# Minibinder mutations against a Thioalkalivibrio acyl carrier protein

The target is an acyl carrier protein from an unclassified Thioalkalivibrio.

Target sequence: MSLQQDVLDMLEAELELGGRTRGFDADTRLMGDVPELDSMAVAYVVAAMEDRFDIRIEHDEVCAELFATVGSLVAFVEAKQAENR

Starting binder sequence: PEEFEERLEELEEAIDILAEEGDEYDRGLISLLQEVLEELEEMFEVIEEEEDPEEKRYLQKLLKKKIRQLEELVKRVRRRIRKRKRKRRRRRQ

Modelled complex:
């Protein structure tokens, strides 16, 4: 239903978190606090974001700020989808 | 060790092919694949210099897993690029 839940479902699937996203919210820190989110996982997540949300992510947009929190991911997807109308 | 080197070379070649097959739509993701590959190549070099056999074996197991992960991601990206190009037939855009 919500975009936040869709992002959490994606993270759960791509990072194989075993249900841990049930405790996540917009303030949950990702980069540095979720050990599964390494460079390989970032590439998997970027591919999944483009696929799931039908958006385009430029290389220079893949940065620490994007992956700072669940909320930063959600805001990014929201902004990209708004660009698509 | 020669297995790792061969698989890393095959990955480099596969990613180069994706760069040729893809377009500017795929550029960001292709760059990420290249960065991950570079990290794995560096890890391979570290493993070659590691003197502690228990640490070396641990790192080899880790590298093997990461190579497999990148191989699967490359396949996933390839399928997406080819599916998109087939579906679009392109010119319409």
């Amino acid at each position: 239903m919500s975009l936040q839940q869709d992002v959490l479902d994606m993270l759960e699937a791509e990072l194989e978190l075993g249900g841990r996203t049930r405790g996540f919210d917009a303030d949950t820190r990702l980069m540095g606090d979720v050990p599964e989110l390494d460079s390989m996982a970032v590439a998997y997540v970027v591919a999944a974001m483009e696929d799931r949300f039908d958006i385009r992510i430029e290389h220079d947009e893949v940065c620490a700020e994007l992956f700072a929190t669940v909320g930063s991911l959600v805001a990014f997807v929201e902004a990209k989808q708004a660009e698509n109308r | 060790p020669e297995e790792f080197e061969e698989r890393l070379e095959e990955l480099e070649e596969a990613i180069d092919i994706l760069a040729e097959e893809g377009d500017e739509y795929d550029r960001g993701l292709i760059s990420l694949l290249q960065e991950v590959l570079e990290e794995l190549e560096e890890m391979f070099e570290v493993i070659e210099e590691e003197e502690d056999p228990e640490e070396k074996r641990y790192l080899q197991k880790l590298l093997k897993k990461k190579i497999r992960q990148l191989e699967e991601l490359v396949k996933r990206v390839r399928r997406r690029i080819r599916k998109r190009k087939r579906k679009r037939r392109r010119r319409r855009q």

All structures and binding effects described here are computed in silico, not measured.

## G28A

G28, in the binder's second helix, only grazes target I57 and H59. The alanine mutant performs about as well in silico as the starting design, which remains the current lead. The added methyl group rests against target H59, but this small contact apparently adds little.

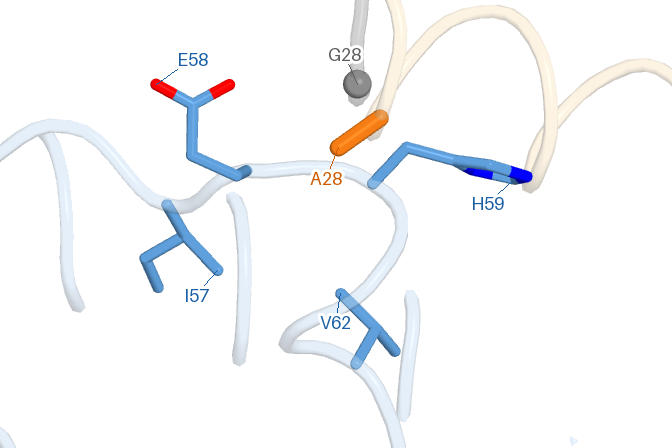
G28A beside target I57, E58, H59 and V62, with the old side chain in gray, the new one in orange and target residues in blue. In every panel, a dashed line is a polar contact in that particular model; the description keeps to bonds found in a majority of the models.

## L70V

L70, in the binder's third helix, lies against target M40. Shortening it to valine is expected to reduce affinity sharply, and the mutation is dropped. V70 touches target Y44 instead, while binder Q69 also loses M40 and binder L40 and K66 pick it up. Leucine's reach probably gives a fit around the methionine that these substitute contacts cannot reproduce.

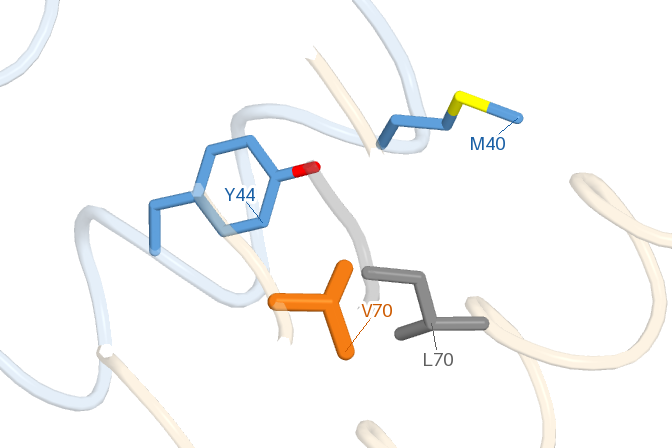
L70V with target M40 and Y44.

## L32I

Binder L32, in helix 2, sits on a nonpolar patch formed by target A43, V46 and V62. The isoleucine mutant underperforms the current lead in silico, so leucine stays. I32 reaches the same residues, although binder V36 loses its contact with target S39. A subtle shift in packing is possible, but the contacts do not clearly explain the loss.

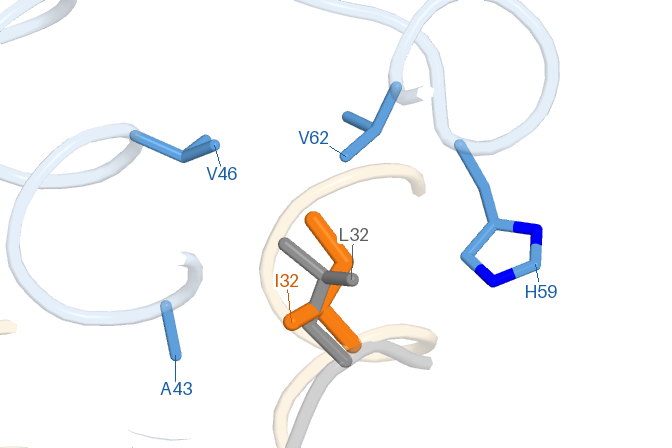
L32I among target A43, V46, H59 and V62.

## V36F

One turn along helix 2, V36 meets target S39 and M40. With phenylalanine here, the design underperforms by a wide margin in silico and is set aside. The ring keeps those contacts and extends to target A43, which binder L32 gives up. Hydrogen bonds from binder E39 to target S39 and from binder L73 to target Y44 also disappear. The ring seems too bulky to fit without displacing its neighbors.

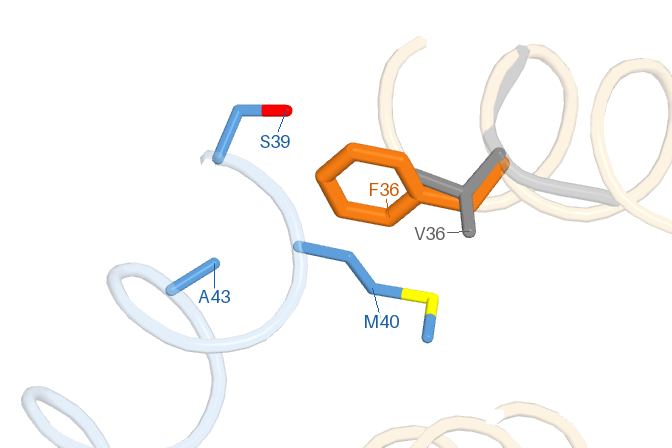
V36F near target S39, M40 and A43, with the old binder laid onto the new pose.

## S31K

S31, in binder helix 2, touches target H59. Lysine at this position is expected to enhance affinity, and the mutant becomes the current lead. K31 still contacts H59, and binder L32 now reaches it as well. The longer aliphatic stem probably covers the histidine ring better than serine does. No salt bridge appears for the new charge.

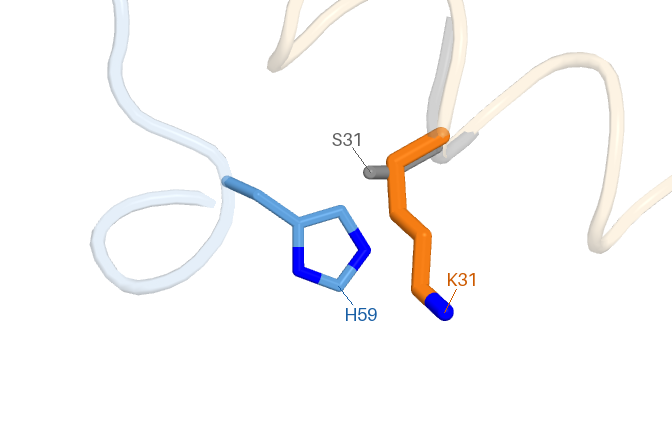
S31K next to target H59.

## L29F

In the current lead, L29 of helix 2 rests on target A47. A large drop in affinity is expected from phenylalanine, which is not kept. F29 spreads across target A43, V46 and A47, but target H59 loses both its contact with binder L32 and its hydrogen bond with binder E35. Binder R84 also comes close to the like charge of target R56. A rigid ring here may change how the whole helix sits, outweighing the extra local contact.

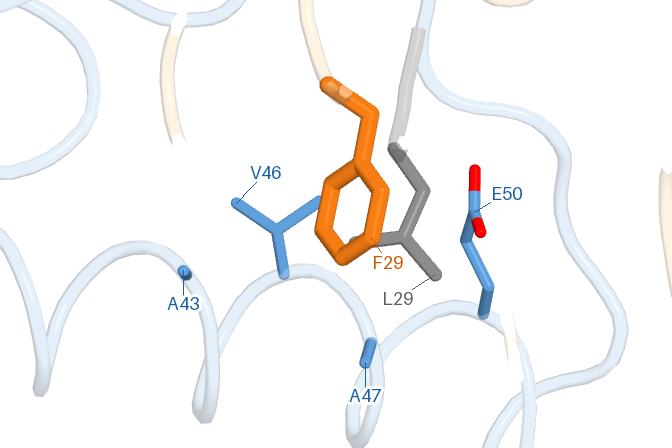
L29F facing target A43, V46, A47 and E50.

## K66R

K66, in binder helix 3, forms a salt bridge with D38 in a target loop. Arginine leaves predicted affinity essentially unchanged, and the current lead keeps lysine. R66 preserves the bridge and adds a contact with target M40, which suggests that either positive side chain can serve here.

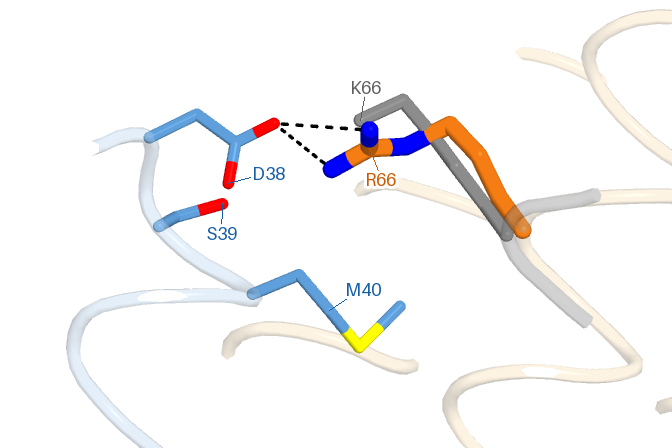
K66R alongside target D38, S39 and M40.

## E24Q, Y25Q, Q69M and R76W

In binder helix 2, E24 makes a backbone hydrogen bond with target R56, and Y25 leans on the same arginine. In helix 3, Q69 touches target M40 and makes a backbone hydrogen bond with target Y44, while R76 pairs with target E14 and lies against Y44. The combined mutant greatly underperforms in silico and is discarded. It has no reliably predicted binding pose, so new contacts cannot be described. Losing the E14 salt bridge may contribute, but no mutation can be singled out.

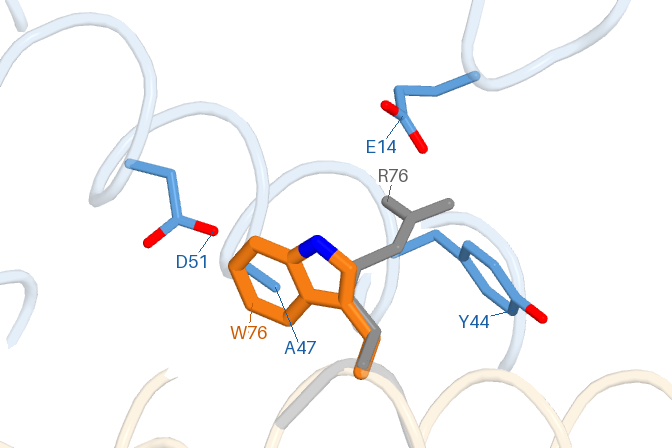
R76W near target E14, Y44, A47 and D51, with the mutant laid onto the earlier design's pose.

## R80M

R80, in binder helix 3, makes salt bridges with target E50 and D51. The methionine mutant outperforms the current lead in silico and takes its place. M80 lies against target A47 and D51, and new salt bridges form elsewhere: binder D23 and D26 with target R56, and binder R84 with target E50. A flexible nonpolar side chain may suit the surface around A47 while letting the surrounding charges pair more favorably.

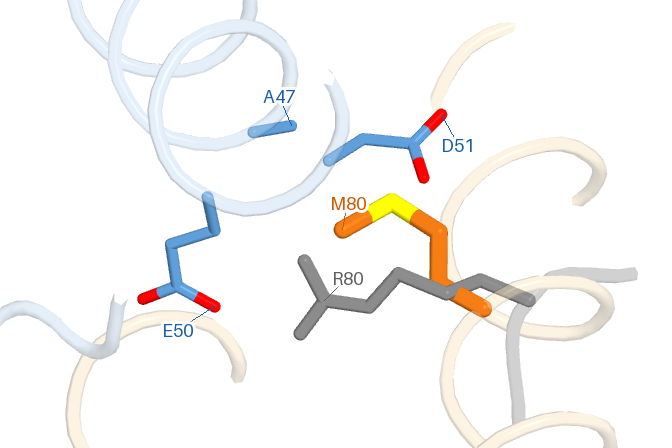
R80M with target A47, E50 and D51.

## K31N, K66L, L73I and R84K

K31 in binder helix 2 contacts target H59. In helix 3, K66 pairs with target D38, L73 covers target A43 and Y44, and R84 bridges to target E50 while touching the like-charged target R56. Together, these mutations are expected to reduce affinity severely, and none is carried forward. The mutant cannot be placed on the target with confidence. Leucine cannot keep the D38 salt bridge and isoleucine may fit differently at position 73, but the individual effects are not separable.

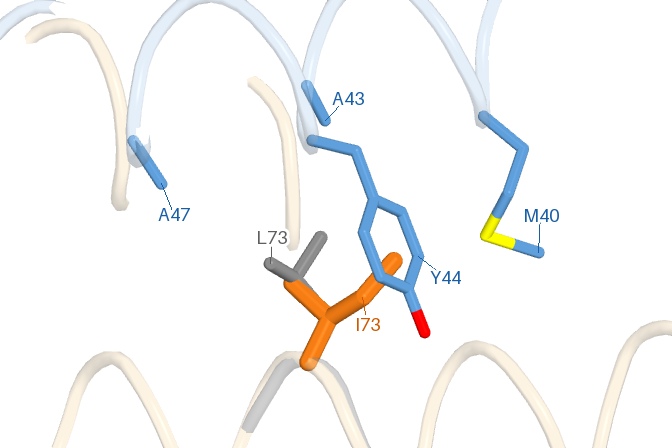
L73I near target M40, A43, Y44 and A47, with the mutant superimposed on the earlier design's pose.

## P1S, Y25G, E48K and K83R

P1 at the binder's N terminus and E48 in helix 2 have no persistent contact with the target. Y25 in helix 2 lies against target R56, and K83 in helix 3 just reaches target D51. This combination is expected to enhance affinity, and all four mutations enter the current lead.

R83 forms a salt bridge with target D51, G25 only skims target E50 and R56, and S1 and K48 stay off the interface. Target E50 loses its bridge with binder R84 and now sits near the like charge of binder D26. With changes pulling in both directions, the gain cannot be assigned to any one mutation.

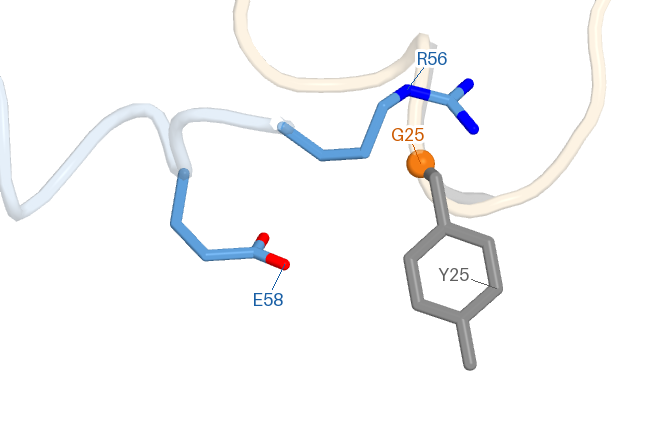
Y25G beside target R56 and E58.

## E72G

E72, in binder helix 3, makes only glancing contact with target Y44. The glycine mutant is about level with the current lead in silico and is not adopted. G72 is just as marginal to Y44, so the glutamate side chain probably contributes little to the interface.

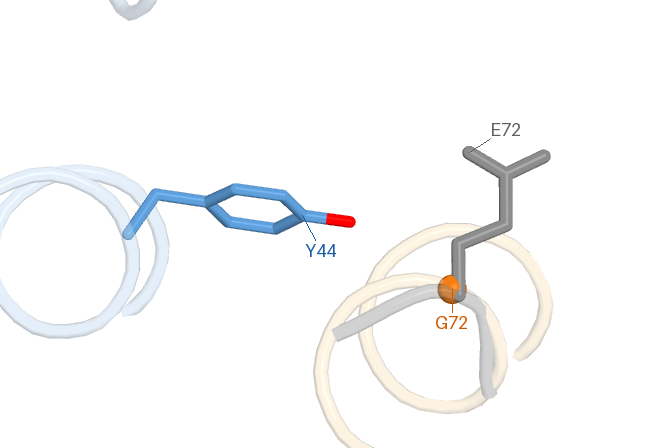
E72G next to target Y44.

## L32T

Binder L32 now spans target A43, V46, H59 and V62 from helix 2. Little change in affinity is expected with threonine, and leucine is retained. T32 touches only A43, while binder L29 gains a contact with target E50. The contacts do not explain why this loss of packing is tolerated when isoleucine underperforms in the starting design. Both residues are beta-branched, so branching alone is an unlikely cause, and the intervening mutations may matter.

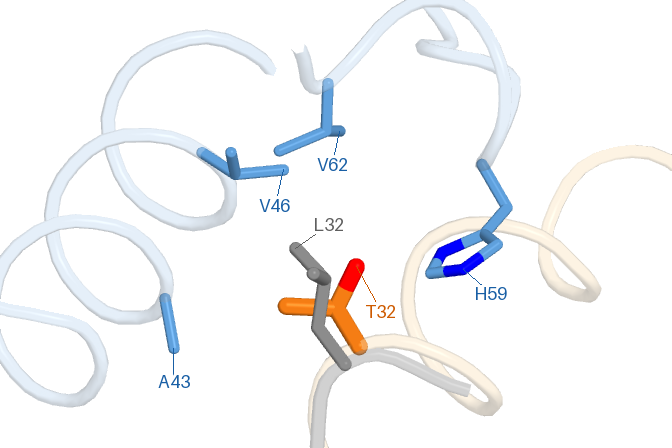
L32T among target A43, V46, H59 and V62.

## E6R, I17A, M43L and E45Q

E6 and I17 lie in binder helix 1 and M43 and E45 in helix 2, and none consistently touches the target. The mutant roughly matches the current lead in silico, so the mutations are left out. The new side chains also stay off the interface. Binder L29 and R84 gain contacts with target E50, and binder K66 with target M40, apparently without net benefit.

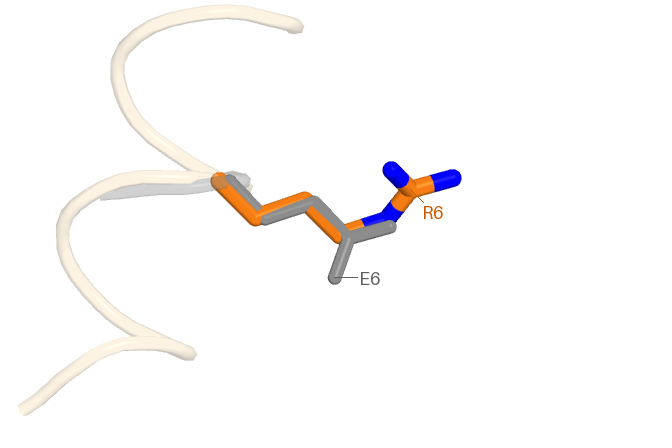
E6R, with no target residue close enough to be drawn.

## R83E

R83, in binder helix 3, forms a salt bridge with target D51. Reversing its charge makes no appreciable difference to predicted affinity, and arginine stays. E83 has no stable target contact. The bridge therefore looks dispensable, which argues against crediting it for the earlier gain from the group containing K83R.

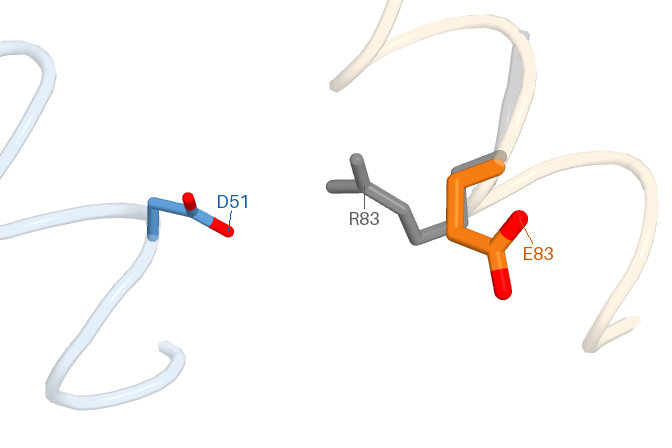
R83E with target D51.

## G25E, E39Q, E72R and L73A

In binder helix 2, G25 lightly brushes target E50 and R56, and E39 hydrogen-bonds to target S39. In helix 3, E72 grazes target Y44, and L73 rests on target A43 and Y44. In silico, this mutant underperforms heavily, leaving the current lead in place.

E25 gains a salt bridge and a backbone hydrogen bond with target R56, Q39 keeps the bond to target S39 and touches M40, and R72 pairs with target E16. However, A73 no longer reaches target A43, binder E35 loses target H59, and binder Q69 loses target M40. New salt bridges at the rim probably cannot offset a disturbed center, although L73A is not tested alone.

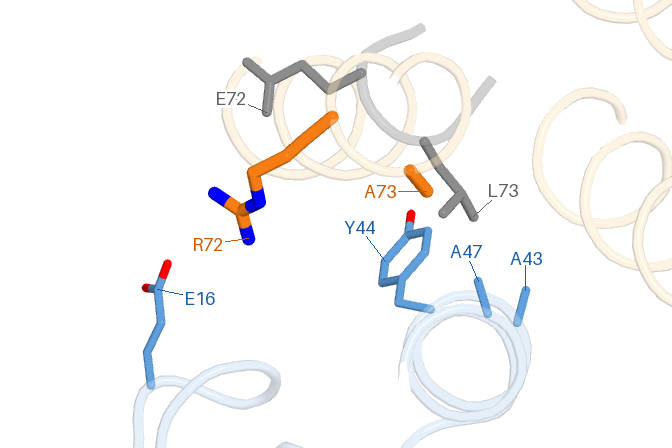
L73A and E72R with target E16, A43, Y44 and A47.

## L29H

Binder L29, in helix 2, contacts target A47. Histidine is expected to reduce affinity greatly and is not kept. H29 lies against target E50 and hydrogen-bonds to it, giving up the nonpolar contact with A47. Taken with L29F, this suggests that the site suits an aliphatic side chain better than a flat ring, whether polar or not.

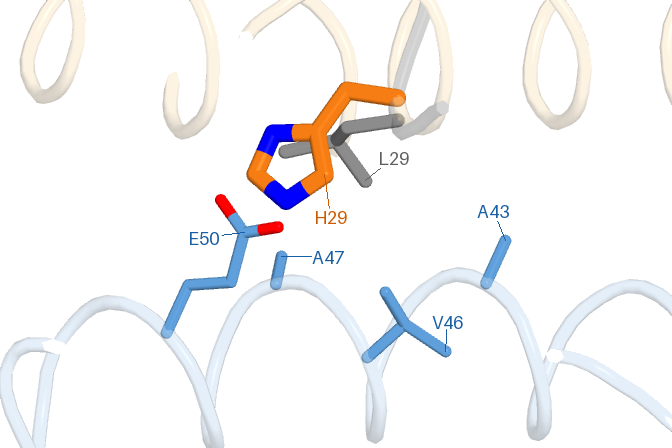
L29H facing target A43, V46, A47 and E50.

## K31L

K31, in binder helix 2, lies along target H59. The leucine mutant performs on a par with the current lead in silico, and lysine remains. L31 keeps the H59 contact without carrying a charge, supporting the inference that lysine's advantage over serine comes from its hydrocarbon portion.

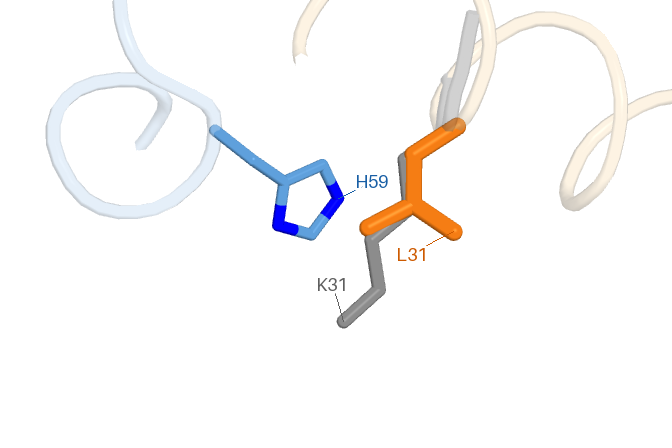
K31L next to target H59.

## L32F, Q69M, L73F and V77I

L32 in binder helix 2 contacts target A43, V46, H59 and V62. In helix 3, Q69 meets target M40 and makes a backbone hydrogen bond with target Y44, L73 covers target A43 and Y44, and V77 just reaches target A47. A steep reduction in affinity is expected for this mutant, and it is dropped. No dependable bound arrangement emerges. Two new rings near target A43 could overcrowd the interface, but Q69M, shared with another mutant that lacks a reliable pose, or V77I may also contribute.

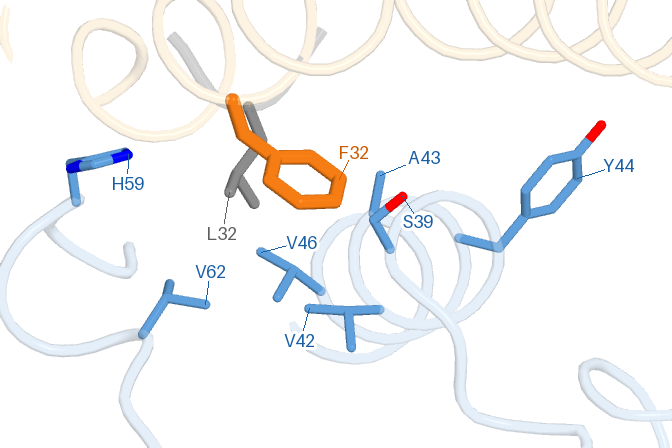
L32F near target A43, V46, H59, V62 and their neighbors, with the mutant laid onto the earlier design's pose.

## The resulting design: P1S, Y25G, S31K, E48K, R80M and K83R

The best design overall combines S31K, R80M and the group of P1S, Y25G, E48K and K83R. It far outperforms the starting design in silico, and its interface is predicted with confidence.

Final binder sequence: SEEFEERLEELEEAIDILAEEGDEGDRGLIKLLQEVLEELEEMFEVIKEEEDPEEKRYLQKLLKKKIRQLEELVKRVRRMIRRRKRKRRRRRQ

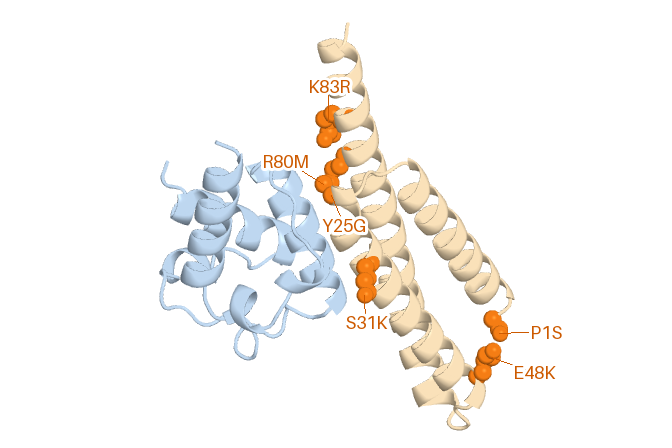
The whole final complex, with the target in pale blue, the binder in pale orange and side chains that differ from the start as orange spheres.

## What this target wants from a binder

The predictions favor medium-sized aliphatic side chains on binder helices 2 and 3, set against the target face formed by M40, A43, Y44, V46 and A47. Single mutations give the clearest support for binder L29 against target A47, and for binder V36 and L70 against target M40. Binder L73 also looks worth keeping, although it changes only in combination. Binder L32 is less clear-cut, with threonine tolerated in a later lead and isoleucine disfavored in the starting design.

At target H59, the predictions favor a side chain with substantial hydrocarbon surface at binder position 31, either lysine or leucine, with binder E35 supplying a hydrogen bond. Near target A47 and D51, they favor methionine over arginine at binder position 80.

Around this center, the best design keeps polar links from binder E39 to target S39, binder Q69 to target Y44, binder R76 to target E14, and binder D23 and D26 to target R56. Either lysine or arginine at binder position 66 pairs with target D38. The individual value of these links is not isolated, while binder positions 28, 72 and 83 tolerate the single mutations tried.

The predictions disfavor rings at binder positions 29 and 36, shortening L70 to valine, and changing several central contacts at once. An added salt bridge or hydrogen bond is no assurance of higher predicted affinity, especially when it comes at the expense of the nonpolar fit.